The starting design is a 121-residue nanobody (VHH) that sits against a mostly helical surface of an XRE family transcriptional regulator.

Target sequence: MLPKKGKKLHLDEEDVAFAMMIAEALDTDLGRTHQGVKTAMRWTGASERSVKHWFAGSHAPRGRHLVALMRNSNPVLTRILVAAGRRDVLLALEVATLRSRLEAMLALLDQFSIDGAHDPARREA

Starting design: QVQLVESGGGLVQAGGSLRLSCAASGFTVSDNPMGWYRQAPGKQRELVAAIFSSDNTNYADFVKGRFTISRGNAKNTVYLQMNSLSVEDTAVYYCATYILNIGTGSIKAYWGQGTQVTVSS

Predicted complex (target, then binder):
Amino acid sequence: MLPKKGKKLHLDEEDVAFAMMIAEALDTDLGRTHQGVKTAMRWTGASERSVKHWFAGSHAPRGRHLVALMRNSNPVLTRILVAAGRRDVLLALEVATLRSRLEAMLALLDQFSIDGAHDPARREA
Amino acid sequence: QVQLVESGGGLVQAGGSLRLSCAASGFTVSDNPMGWYRQAPGKQRELVAAIFSSDNTNYADFVKGRFTISRGNAKNTVYLQMNSLSVEDTAVYYCATYILNIGTGSIKAYWGQGTQVTVSS
């Protein structure tokens, strides 16, 4: 049988799970303040009503709105990558981030050592 | 095995109150988002209230301050206190959660069997 041509966006297991996952991610990133709703509106261009429905877990963002959330919210992106079975991508991103942080720390330590040697005020102490 | 069992429904006069309970097993209610949904005959199932792992809550617009969702963590139970009930609140009420398995990536919603709430005029 053709599955549910009359479904029309009603809640079922998959729709509930997805909507609640996004709501939980938004709560994690932005909390449930008025400012959080405004931030998601700026990220997506969606109406305040739509954004409030996302935070409530009653409706999920779709299409370009979902992509905009993924671009701007690490908790949203992370949960989608896990749900898509792409923990390999998530791990690769975490490793790349760690490498960048280590490189920045090494550069800072090198700069501190060089700057300390050229800073007469610190040498006088 | 995740299980959700609703209770506390029944027949009540308009203006009355009921407290629904959702006993959970197989997972911890404080670590997962929990929701109450309702479905009246011939209508789509709709979200009534949700409580998130942060303890933040949301309510559907039609609730208008009449219902309160809460958790009893010691009993691993979620509650819905329903006040000022009207005939429009007549429905089967379900509790639900979703669980995202970090290891496998699977995401699944779990539902109870529902409890009937009937509000007489």

All structures and effects here are computational: a prediction, not an assay, settles each outcome. Numbering is sequential along each chain rather than by an antibody scheme.

The binder's CDR2 hydrogen-bonds to target Glu24 and Asp27, and its Phe52 lies against target Ala23, Glu24 and Arg32. In CDR3, Tyr98 and Ile107 cover a nonpolar patch around target Ala17 and Met21, while Leu100 and Ile102 reach target Val82, Ala83 and Arg87. Framework residues Tyr37 and Trp111 rest on target Val16.

## Candidate 1: Ile107Leu

Versus the starting design, Ile107Leu is predicted to bind better. Leucine keeps this CDR3 position's contacts with target Ala17 and Met21 and adds Phe18, probably because branching farther from the backbone fits the patch better. Elsewhere, binder Leu100 gains target Arg79, while the framework loses contacts with target Gly57 and, through Trp111, Val16. This candidate becomes the baseline.

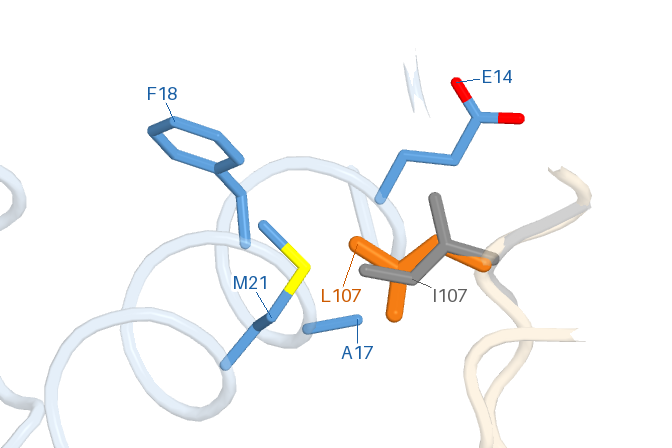
Ile107Leu, with the old side chain in gray, the new one in orange, and target Glu14, Ala17, Phe18 and Met21 in blue. In every panel, a dashed line is a polar contact in that particular model; the text follows the consensus of the predictions, so the two can differ.

## Candidate 2: Leu107Tyr

With Leu107Tyr, the binder is expected to bind about as tightly as the baseline. Tyrosine still meets target Ala17 and Met21 but not Phe18, and binder Leu100 loses target Ala83. The broad ring may make up for those losses. The baseline keeps leucine.

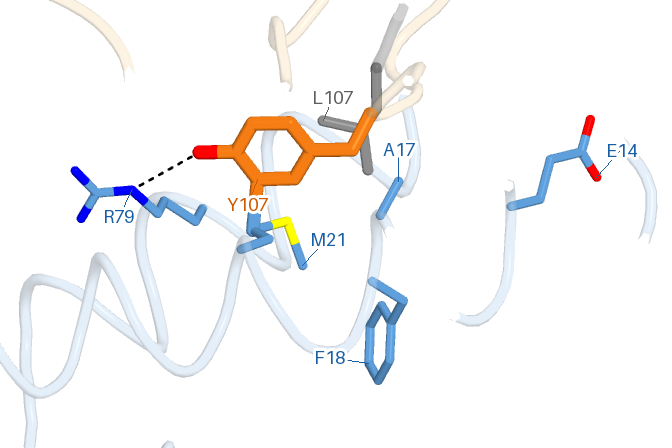
Leu107Tyr beside target Glu14, Ala17, Phe18, Met21 and Arg79.

## Candidate 3: Ser53Thr

Ser53Thr is predicted to be affinity-enhancing. In CDR2, serine hydrogen-bonds to target Glu24 through both backbone and side chain. Threonine keeps both bonds and also packs against that glutamate, so its extra methyl group plausibly adds contact without sacrificing the hydroxyl. The mutation joins Leu107 in the baseline.

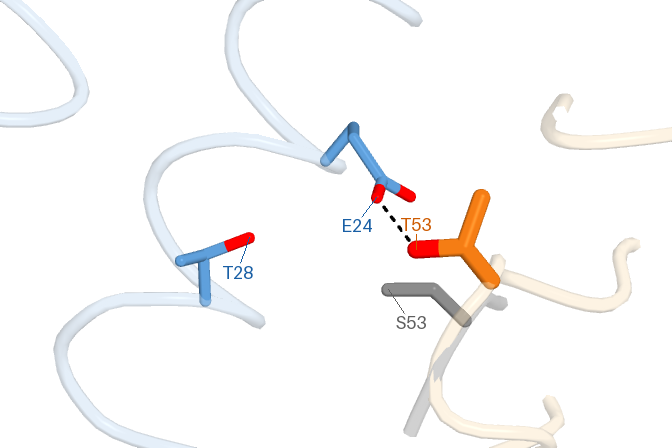
Ser53Thr with target Glu24 and Thr28.

## Candidate 4: Leu107Ile

In the modelled complex, Leu107Ile is an affinity-reducing change. Returning to isoleucine preserves the contacts with target Ala17 and Met21 but gives up Phe18, and binder Leu100 loses target Arg79. A new hydrogen bond from binder Trp111 to target Glu13 apparently does not compensate. Leucine stays.

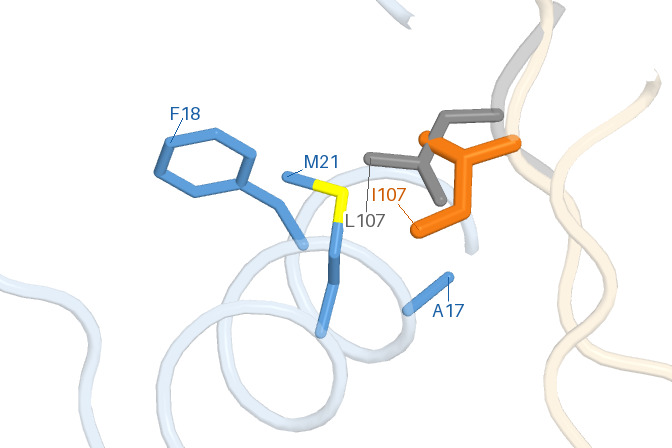
Leu107Ile against target Ala17, Phe18 and Met21.

## Candidate 5: Gly105Arg

The predicted change in binding for Gly105Arg is a decrease. This CDR3 glycine only grazes target Val82 and Ala83, whereas arginine lies against target Gly85, and binder Ala50 picks up target Met20. The added contacts do not explain the decline; the loop may need glycine's backbone freedom. The mutation is dropped.

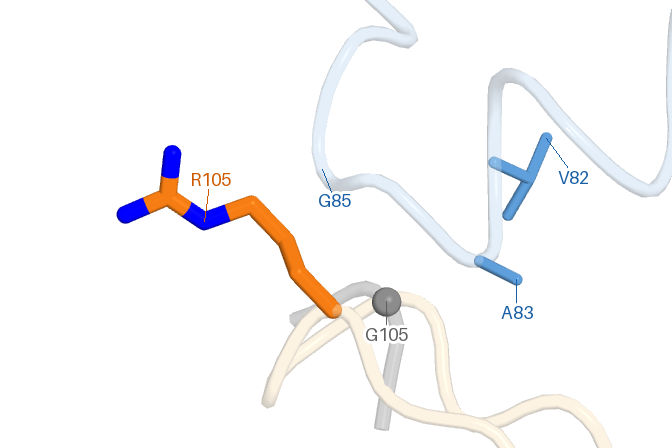
Gly105Arg near target Val82, Ala83 and Gly85.

## Candidate 6: Leu100Trp

Compared with the baseline, Leu100Trp is predicted to bind worse. The CDR3 leucine nestles against target Arg79, Val82 and Ala83, but tryptophan only skims the last two. The rigid indole seems too bulky to settle there, and new contacts from binder Pro33 and Ala50 to target Met20 do not offset the loss. Leu100 is retained.

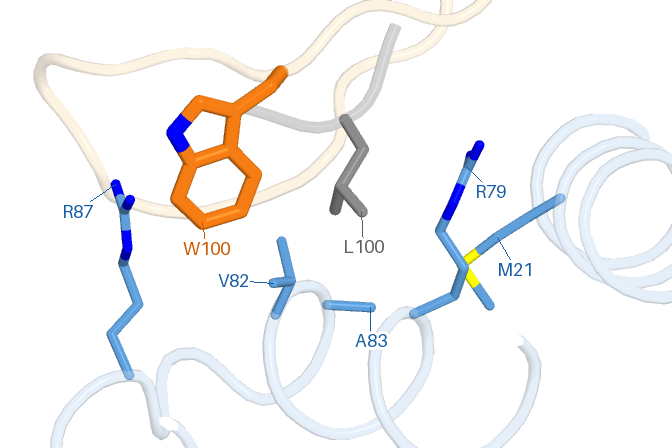
Leu100Trp among target Met21, Arg79, Val82, Ala83 and Arg87.

## Candidate 7: Lys108Ile

With Lys108Ile, binding is expected to be about as tight as before. Either side chain at this CDR3 position makes only glancing contact with target Ala17, which may be why trading a charge for a hydrophobic group matters so little. The baseline is unchanged.

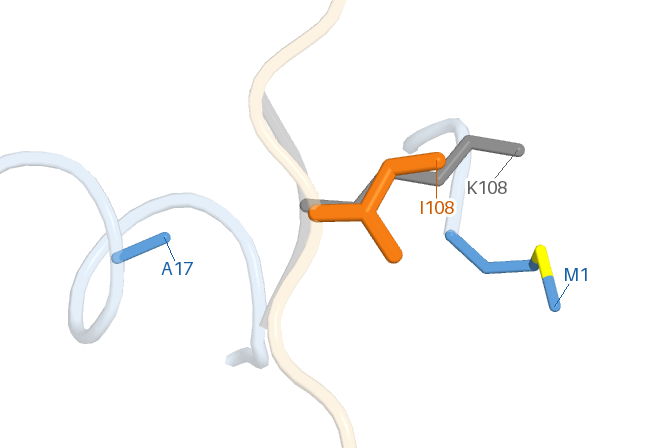
Lys108Ile with target Met1 and Ala17.

## Candidate 8: Ser54Gly

Ser54Gly is computed to be strongly affinity-lowering. The CDR2 serine hydrogen-bonds to target Asp27, while glycine has no consistent contact with the target. Losing a hydroxyl partner for the carboxylate is the likely cost, and glycine may also loosen the loop. Ser54 stays.

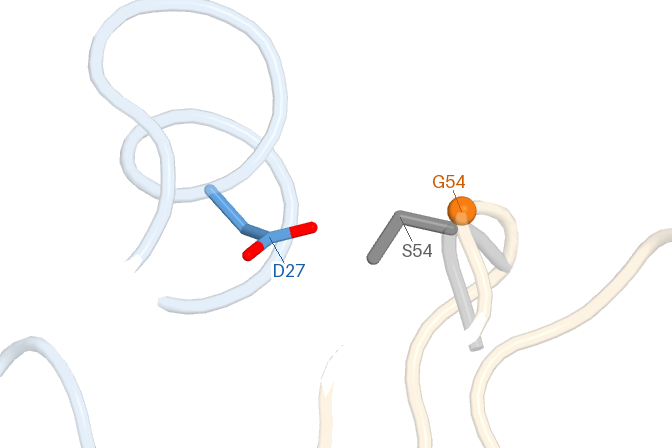
Ser54Gly next to target Asp27.

## Candidate 9: Phe52Ile

For the modelled complex, Phe52Ile is a sharply affinity-reducing change. The CDR2 phenylalanine spans target Met20, Ala23, Glu24, Asp27 and Arg32 in the baseline. With isoleucine, the binder cannot be placed reliably, so its new contacts are unknown. A shorter, branched side chain presumably cannot replace a flat ring that bridges the target's helix and neighboring loop. Phe52 is kept.

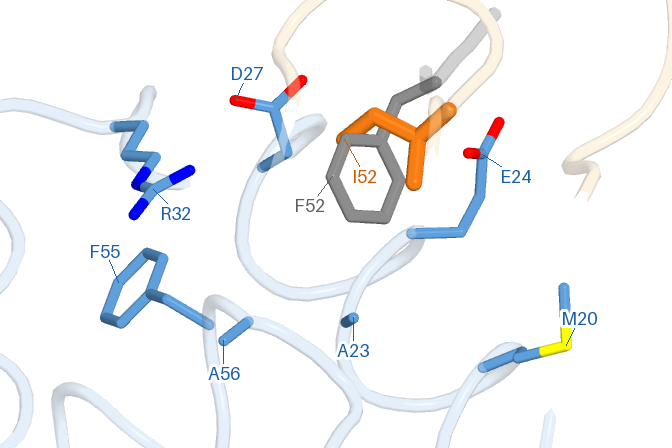
Phe52Ile with target residues including Met20, Ala23, Glu24, Asp27 and Arg32.

## Candidate 10: Tyr98Leu

Against the baseline, Tyr98Leu is predicted to bind far worse. The CDR3 tyrosine covers target Ala17 and Met20, and the leucine variant has no dependable binding arrangement. This suggests that the nonpolar helix face needs the ring's reach or shape, and that hydrophobicity alone is insufficient. The mutation is not carried forward.

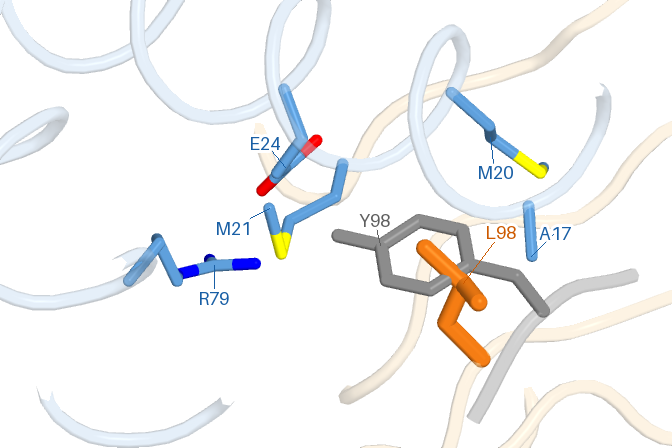
Tyr98Leu beside target Ala17, Met20, Met21, Glu24 and Arg79.

## Candidate 11: Pro33Glu

With Pro33Glu, the binder is expected to hold the target about as tightly. The CDR1 proline rests on target Glu24; glutamate instead contacts target Met20 and brings a like charge close to Glu24. Binder Leu47 gains target Ser58 and binder Ala109 gains target Ala17, while binder Phe52 loses target Met20. New packing and repulsion may roughly cancel. The baseline stands.

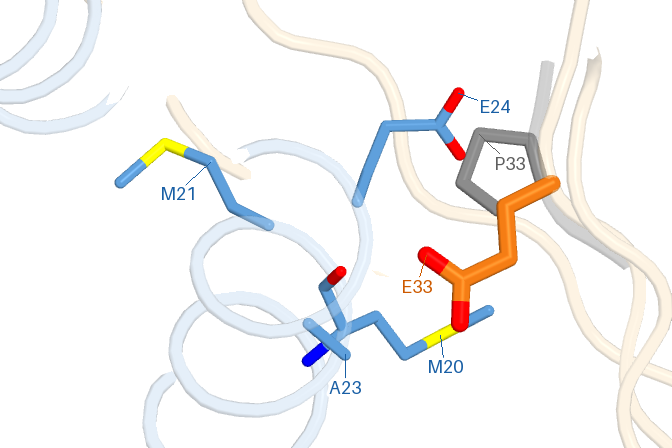
Pro33Glu facing target Met20, Met21, Ala23 and Glu24.

## Candidate 12: Ala109Leu

Ala109Leu is predicted to be roughly affinity-preserving. The CDR3 alanine brushes target Glu13 and Ala17, while leucine sits against Glu13 and Val16. Binder Gln44 also hydrogen-bonds to the backbone of target Lys8, and binder Arg45 and Trp111 meet target Leu11. The contacts do not explain why these additions bring no gain. Alanine stays.

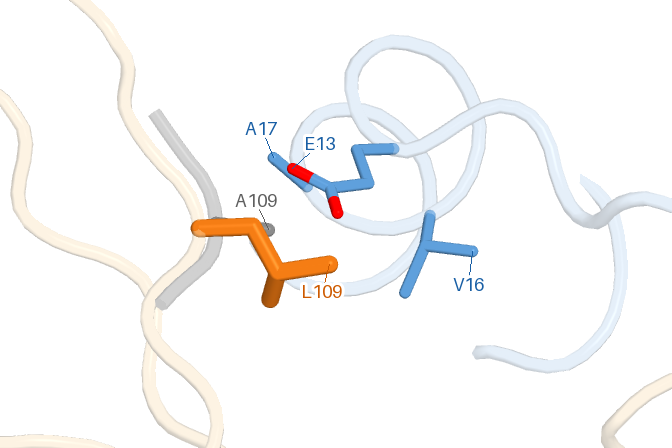
Ala109Leu near target Glu13, Val16 and Ala17.

## Candidate 13: Pro33Ala

In the computed complex, Pro33Ala is an affinity-enhancing change. Alanine replaces proline's packing against target Glu24 with only faint contact to Met20 and Glu24, so its own contacts do not explain the gain. Binder Leu47, Ala109 and Phe52 change their contacts just as with Pro33Glu. Removing proline may let the binder settle more favorably, a benefit that glutamate's charge would offset. Ala33 enters the baseline.

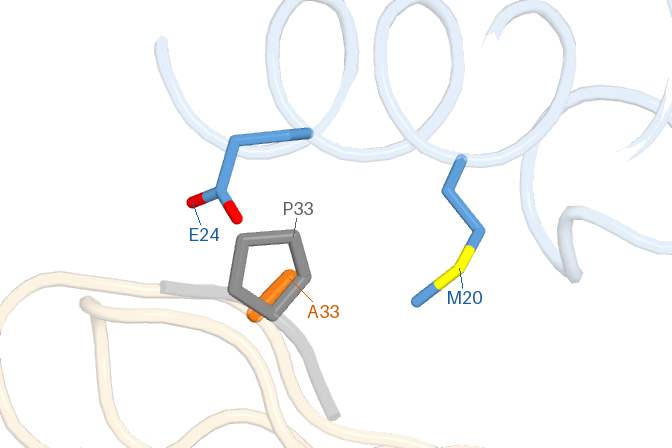
Pro33Ala with target Met20 and Glu24.

## Candidate 14: Leu107Ile

The predicted effect of Leu107Ile, now alongside Ala33, is a decrease in binding. Position 107 again loses target Phe18, and binder Leu100 again loses target Arg79, although the backbone of binder Thr57 gains a hydrogen bond to target Arg32. Since the two side chains are isomers, the repeated result points to shape. Leu107 is retained.

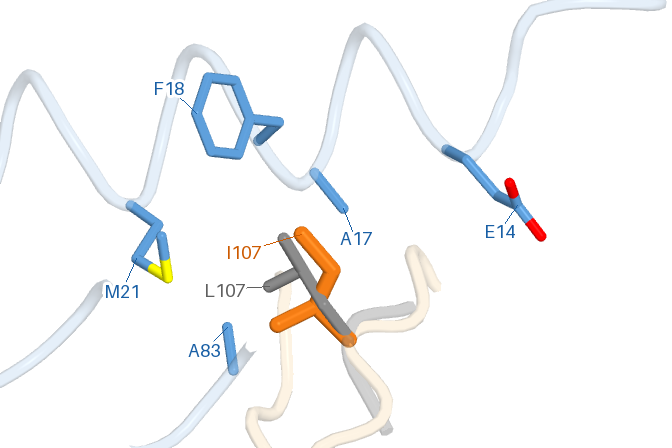
Leu107Ile among target Glu14, Ala17, Phe18, Met21 and Ala83.

## Candidate 15: Tyr98Arg

Versus the baseline, Tyr98Arg is predicted to bind far worse. Tyrosine here lies across target Ala17, Met20, Met21 and Glu24, whereas the arginine variant's placement is too uncertain to assign contacts. A flexible, charged side chain probably suits this largely nonpolar patch poorly, and like leucine it lacks the ring. Tyr98 stays.

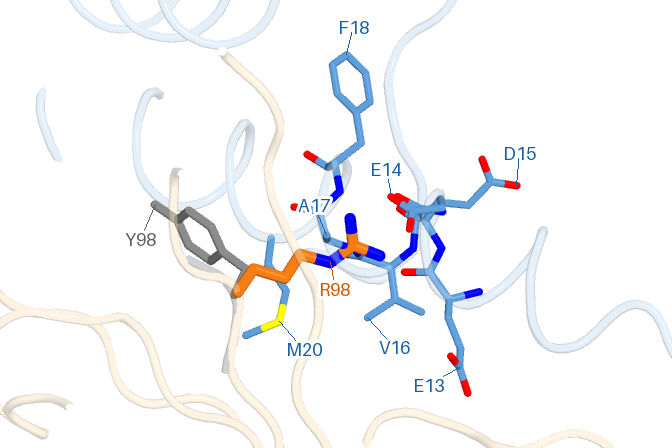
Tyr98Arg laid onto the earlier design's pose, with target residues including Glu13, Val16, Ala17, Phe18 and Met20.

## The resulting design

The best design in the series is candidate 13, which carries Pro33Ala, Ser53Thr and Ile107Leu. It is predicted to bind far better than the starting design.

Final design: QVQLVESGGGLVQAGGSLRLSCAASGFTVSDNAMGWYRQAPGKQRELVAAIFTSDNTNYADFVKGRFTISRGNAKNTVYLQMNSLSVEDTAVYYCATYILNIGTGSLKAYWGQGTQVTVSS

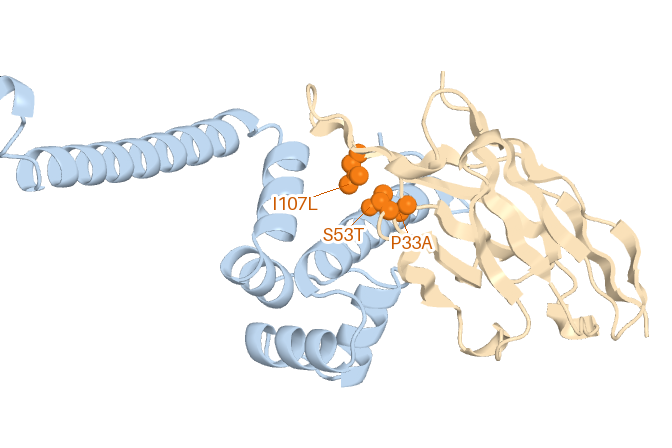
The whole final complex, with the target in pale blue, the binder in pale orange, and side chains that differ from the start as orange spheres.

## What this target wants from a binder

The predictions favor aromatic side chains at binder positions 52 and 98, covering the target helix from Ala17 to Asp27. Beside them, small hydroxyl-bearing residues suit the acidic groups: binder Thr53 pairs with target Glu24, and binder Ser54 with target Asp27. Leucine is favored at binder position 107, where it reaches target Phe18, and at 100, against target Arg79, Val82 and Ala83. In the binder's loops, alanine fares best of the residues tried at 33, and glycine outperforms arginine at 105.

The largest predicted losses come from replacing either aromatic ring or removing the Ser54 side chain. Tryptophan at binder position 100 and isoleucine at 107 are also best avoided. The hydrophobic replacements at binder positions 108 and 109 bring no predicted gain, even where they add contacts.